# Side-chain swaps in a minibinder against a LAGLIDADG homing endonuclease

The starting design was a 78-residue minibinder that laid two helices and a loop across the strands and adjoining loops of its target, a bacterial protein containing a LAGLIDADG homing endonuclease domain. All structures and changes in binding described here were predicted, not measured.

Target sequence: MLSNTEAAYLAGIIDGEGTITLTKMHKGEHRRPIISIASTDKDLLFYIQHLVGGYITSKKNYKPSIHKDSFVLTIKNKQDLFNILKEIAPYLIISHKKKRASLILERYNELTPRNGKYTPETQLLKQQFEDEFLSIK

Starting design: NDEGKSEEERADRMLKRKRKEMKKLVKELLENGVSGQSPEFLAQVLHNGSHIFADPPGEMSEEDAQMLARLAALAAAA

On the binder's first helix, E7, E8 and D12 paired with target arginines, while M14, L15 and R19 rested against target V72, I34 and M25, respectively. The second helix placed H47, N48, H51 and I52 around target Y55. In the following loop, binder D55, P56 and P57 met target R32. Each step made one swap in the running best, initially this design.

## Step 1: D55->G

The swap D55->G in the binder's loop gave a much poorer predicted binder. The aspartate had touched target M25 and formed a salt bridge with target R32, despite lying near the like-charged E29. The glycine variant could not be placed reliably, perhaps because it lost the charge pair and loosened the loop. The starting design was retained.

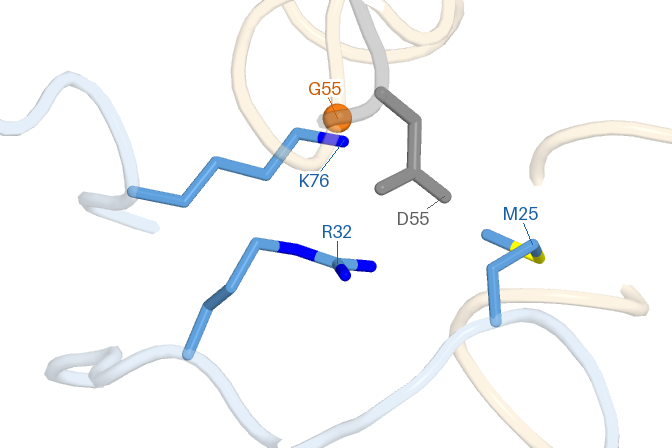
D55->G overlaid on the earlier pose, with the old side chain in gray, the new residue in orange and target M25, R32 and K76 in blue. Dashes in these pictures mark polar contacts in a single prediction; the text goes by what most predictions agree on, which may be fewer bonds.

## Step 2: I52->Y

With I52->Y in the binder's second helix, computed binding went down sharply. Isoleucine had packed against target Y55 while its backbone hydrogen-bonded to target K76. No dependable pose emerged with tyrosine, whose long, polar-tipped ring may not have fitted there. The swap was dropped.

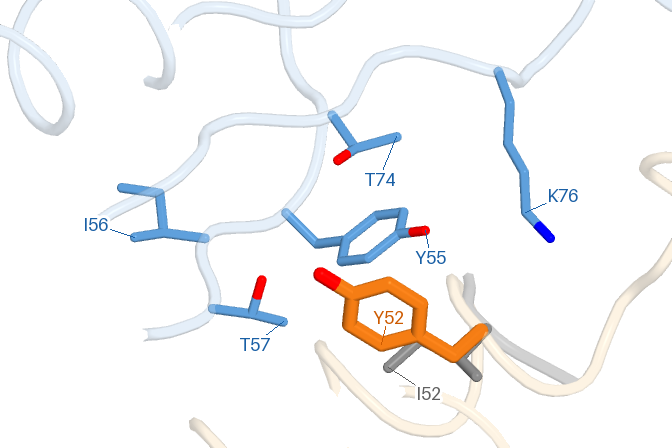
I52->Y superimposed on the earlier pose, near target Y55, T57, T74 and K76.

## Step 3: H47->N

The predicted effect of H47->N, also in the second helix, was strongly negative. Histidine had hydrogen-bonded to target Q49 and the backbone of G54, and leaned on target Y55. The variant's placement was uncertain, and it was set aside. Asparagine can also form hydrogen bonds, but probably lacked the reach and packing surface of the ring.

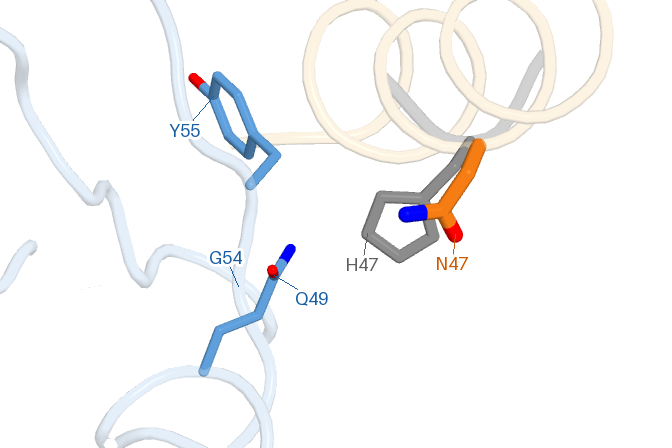
H47->N laid onto the earlier pose, beside target Q49, G54 and Y55.

## Step 4: R19->Y

The swap R19->Y in the binder's first helix gave a much better predicted binder. Both residues packed against target M25, so no new partner explained the gain. A plausible reading is that a flat aromatic ring covered the greasy, sulfur-containing methionine better than a flexible, charged arginine did. This variant became the running best.

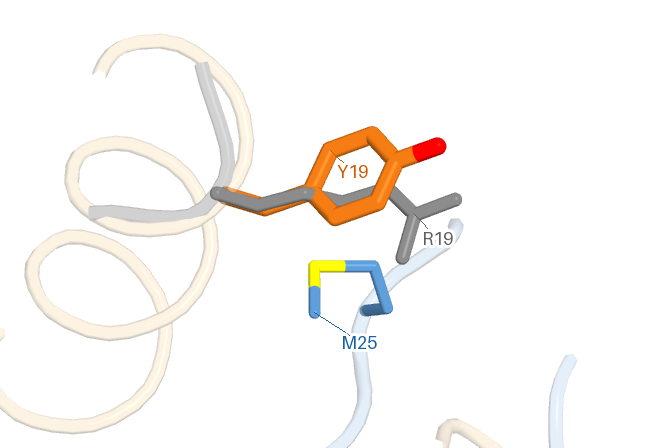
R19->Y beside target M25.

## Step 5: H51->T

After H51->T in the second helix, the modelled interface deteriorated severely. Histidine had lain against target G54 and Y55, with a backbone hydrogen bond to target K76. The variant had no convincing bound arrangement and was discarded. Short, branched threonine probably covered less of this surface and may have disturbed the helix.

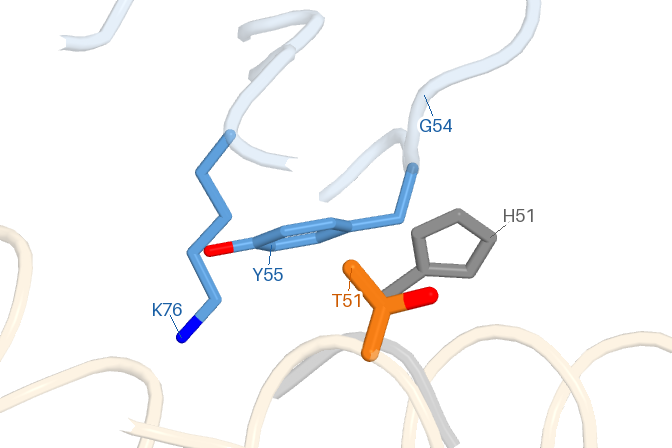
H51->T with target G54, Y55 and K76.

## Step 6: I52->H

I52->H in the binder was predicted to be very harmful. Whether the packing against target Y55 or the backbone bond to K76 survived was unclear, because the variant could not be positioned with confidence. Together with step 2, this suggested that the site preferred a compact aliphatic group to a ring bearing polar atoms. Isoleucine stayed.

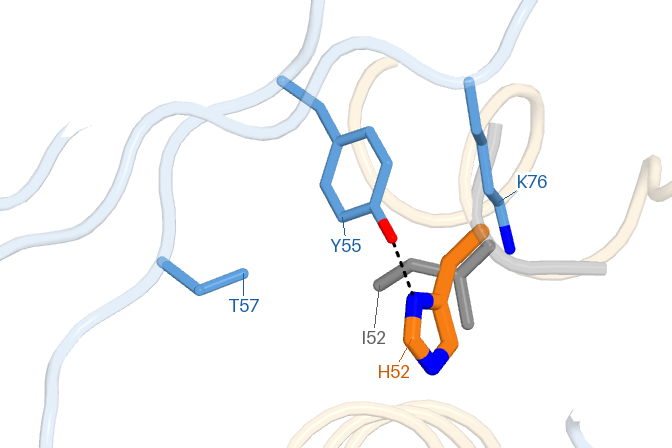
I52->H near target Y55, T57 and K76.

## Step 7: Y19->L

Computed binding went down with Y19->L in the first helix. Leucine still reached target M25, but binder P57 lost its packing against target R32. Since arginine, leucine and tyrosine all touched the methionine, tyrosine's advantage probably came from its broad ring and not from hydrophobicity alone. Y19 was kept.

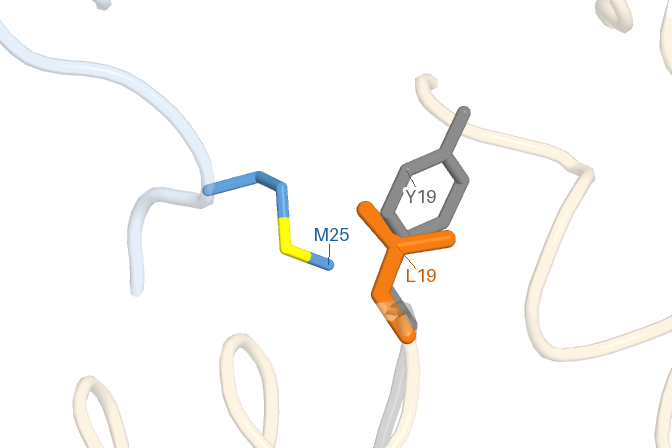
Y19->L beside target M25.

## Step 8: E8->R

The swap E8->R, early in the first helix, had a negative predicted effect. Arginine kept the glutamate's contact with target L134 and added packing against target R31, but thereby brought two positive charges together. Binder E7 gained a hydrogen bond to target T21 and binder D55 a salt bridge to target K76, while binder E7, L15 and P57 lost packing. Repulsion and looser packing may have outweighed the gains, and glutamate remained.

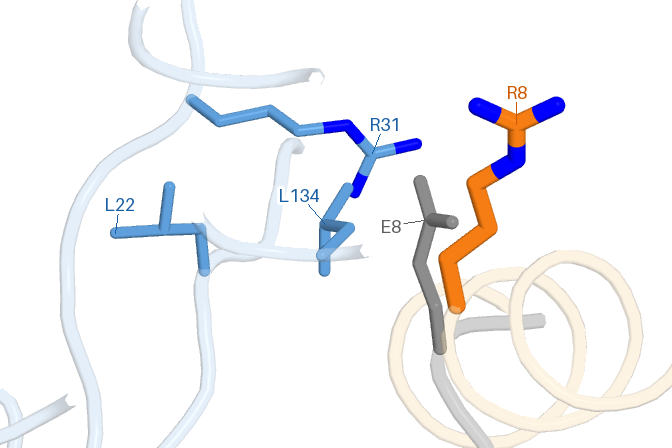
E8->R among target L22, R31 and L134.

## Step 9: L15->F

L15->F in the first helix produced a far poorer predicted binder. Phenylalanine retained the leucine's contacts with target T23 and I34 and also reached T74, while binder D55 gained a salt bridge to target K76. However, binder E7 lost target T19 and R100, and binder M14 lost target V72. The larger ring may have levered the helix away from these partners. It was not carried forward.

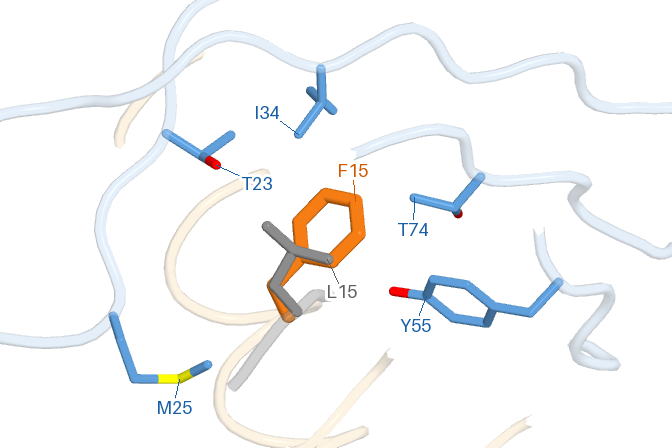
L15->F with target T23, M25, I34, Y55 and T74.

## Step 10: A11->R

With A11->R in the same helix, the modelled interface deteriorated greatly. Alanine had only grazed target T21, T23 and I34, and the arginine variant yielded no trustworthy pose. The light contact probably reflected a tight gap between helix and sheet, with too little room for a long, charged side chain. Alanine was retained.

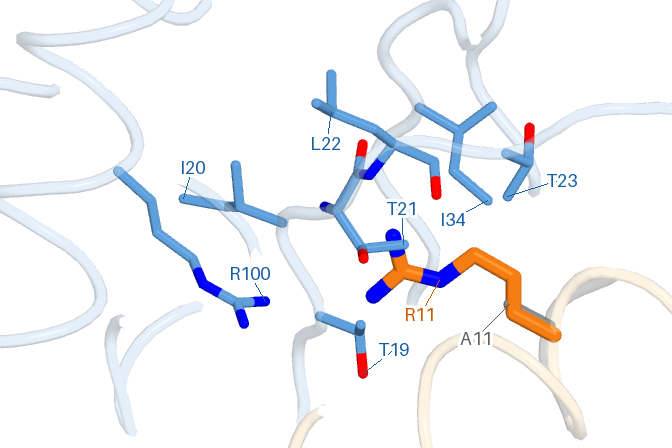
A11->R overlaid on the earlier pose, among target residues including T21, T23, I34 and R100.

## Step 11: H47->T

H47->T in the second helix sent computed binding steeply down. Threonine made no lasting contact with the target, whereas histidine had engaged its Q49, G54 and Y55. Binder H51 also lost target G54, I52 its backbone bond to target K76, and P57 its packing against target R32. Taken with step 3, this suggested that histidine helped to seat the whole region. The running best was unchanged.

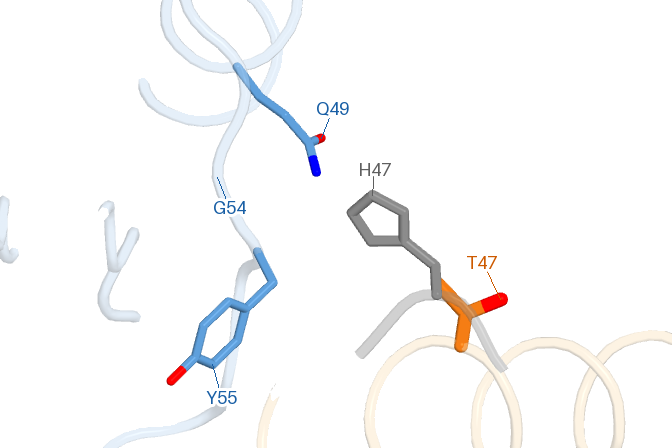
H47->T near target Q49, G54 and Y55.

## Step 12: N48->W

The neighbouring swap N48->W was predicted to be highly harmful. Asparagine had hydrogen-bonded to the backbone of target I56, a role well suited to a small amide beside a strand. No reliable complex was obtained with tryptophan, which was probably too bulky for so close an approach. The swap was rejected.

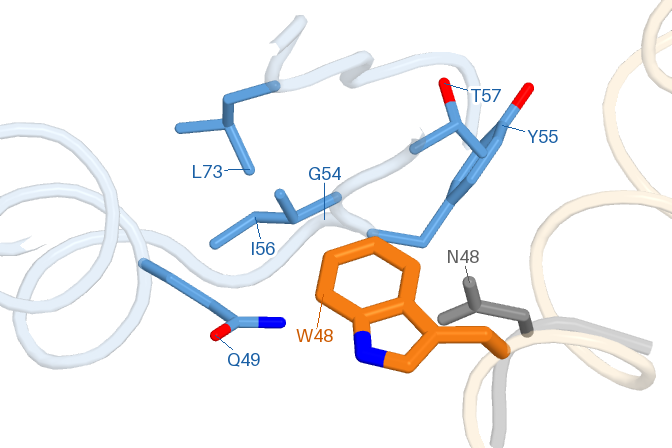
N48->W laid onto the earlier pose, near target residues including Y55, I56 and T57.

## Step 13: D55->Y

D55->Y in the loop made the design a poorer predicted binder. The new tyrosine packed against target M25, H26 and E29 and hydrogen-bonded to E29, R32 and the M25 backbone. Binder D12 and L15 also gained packing against target K24 and M25, respectively. These additions apparently did not make up for the salt bridge to target R32, which glycine had also removed. Aspartate stayed.

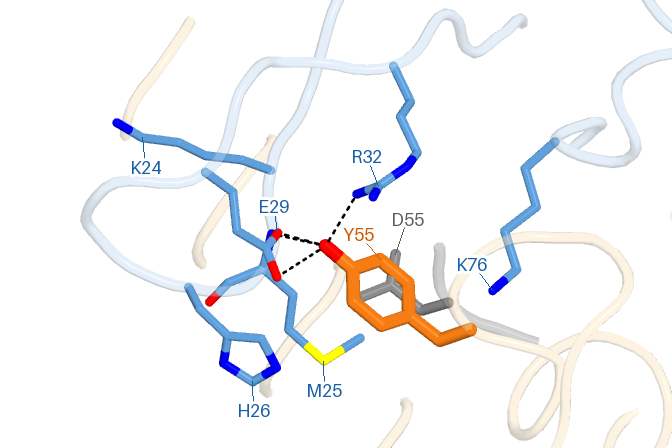
Binder D55->Y with target residues including M25, H26, E29 and R32.

## Step 14: K24->A

Computed binding was essentially unchanged by K24->A in the binder's first helix. Neither lysine nor alanine made a persistent contact with the target, which probably explained the tolerance. Binder L15 lost its packing against target I34 at no evident cost. The running best kept its lysine.

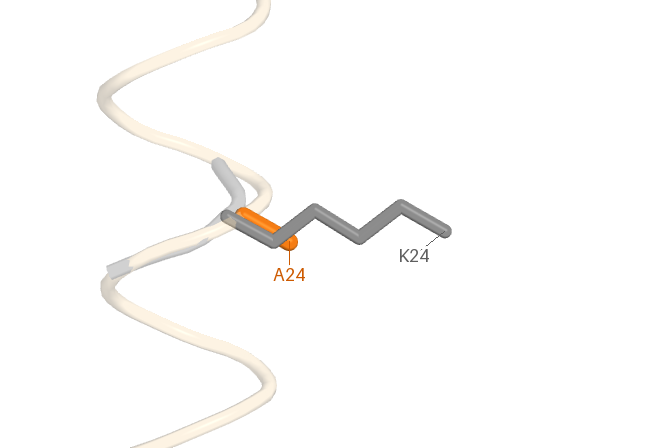
Binder K24->A, with no target residue near enough to be drawn.

## Step 15: N48->F

For N48->F in the second helix, the predicted effect was strongly negative. The phenylalanine side chain could not replace the hydrogen bond to the backbone of target I56, and the variant's position on the target was unresolved. As with tryptophan, a large ring seemed ill suited to this polar site. Asparagine remained.

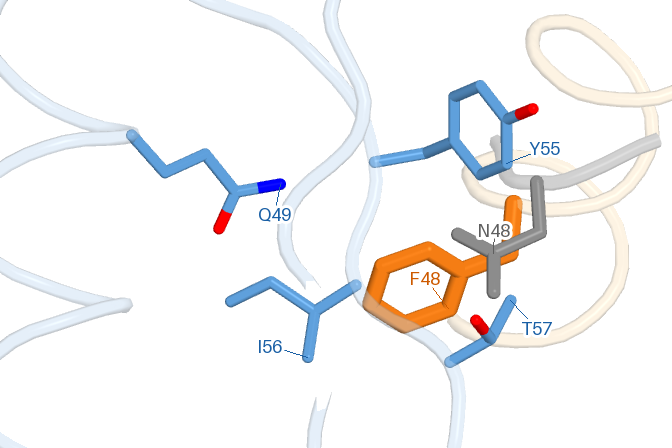
N48->F superimposed on the earlier pose, with target Q49, Y55, I56 and T57.

## Step 16: K18->Q

With K18->Q in the first helix, the modelled interface improved. Lysine had touched target T57 and hydrogen-bonded to the backbone of S58. Glutamine instead hydrogen-bonded to target Y55, T57 and T74 and packed against the first two. Binder R17 gained packing against target K59 and K60, while binder L15 lost target I34. An amide both donates and accepts hydrogen bonds, which probably suited this cluster of hydroxyl groups. The swap was carried forward.

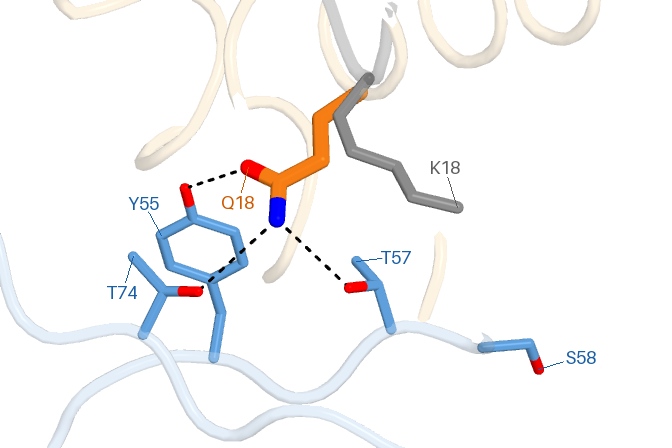
K18->Q among target Y55, T57, S58 and T74.

## The final design and what the target favored

The best design overall combined R19->Y and K18->Q and was a far better predicted binder than the start.

Final design: NDEGKSEEERADRMLKRQYKEMKKLVKELLENGVSGQSPEFLAQVLHNGSHIFADPPGEMSEEDAQMLARLAALAAAA

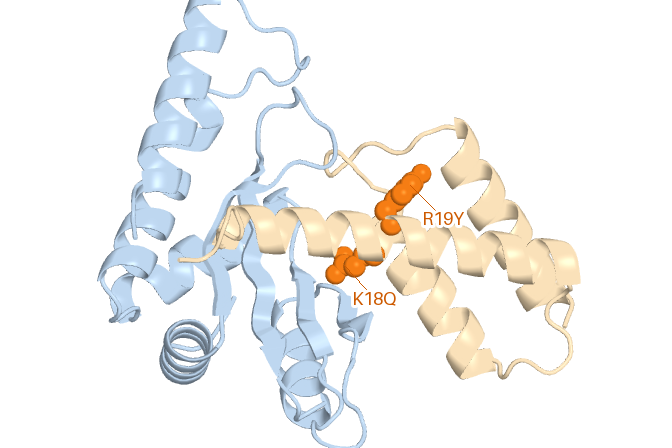
The final complex, with the target in pale blue, the binder in pale orange and the changed side chains Q18 and Y19 as orange spheres.

On the binder's first helix, the predictions favored an aromatic ring at 19 against target M25 and an amide at 18 among the hydroxyls of target Y55, T57 and T74. Facing the sheet, they preferred small alanine at 11 and leucine at 15 to the larger residues tried. Position 24 tolerated alanine.

On the second helix, they favored histidines at 47 and 51 and isoleucine at 52 around target Y55, with asparagine at 48 to meet the target's backbone. In the loop, they preferred aspartate at 55 opposite target R32. They argued against shortening either histidine, placing a positive charge at 8 beside target R31, or adding bulk at 11, 15, 48 or 52. Extra contacts were not predicted to help when they came at the cost of an existing salt bridge.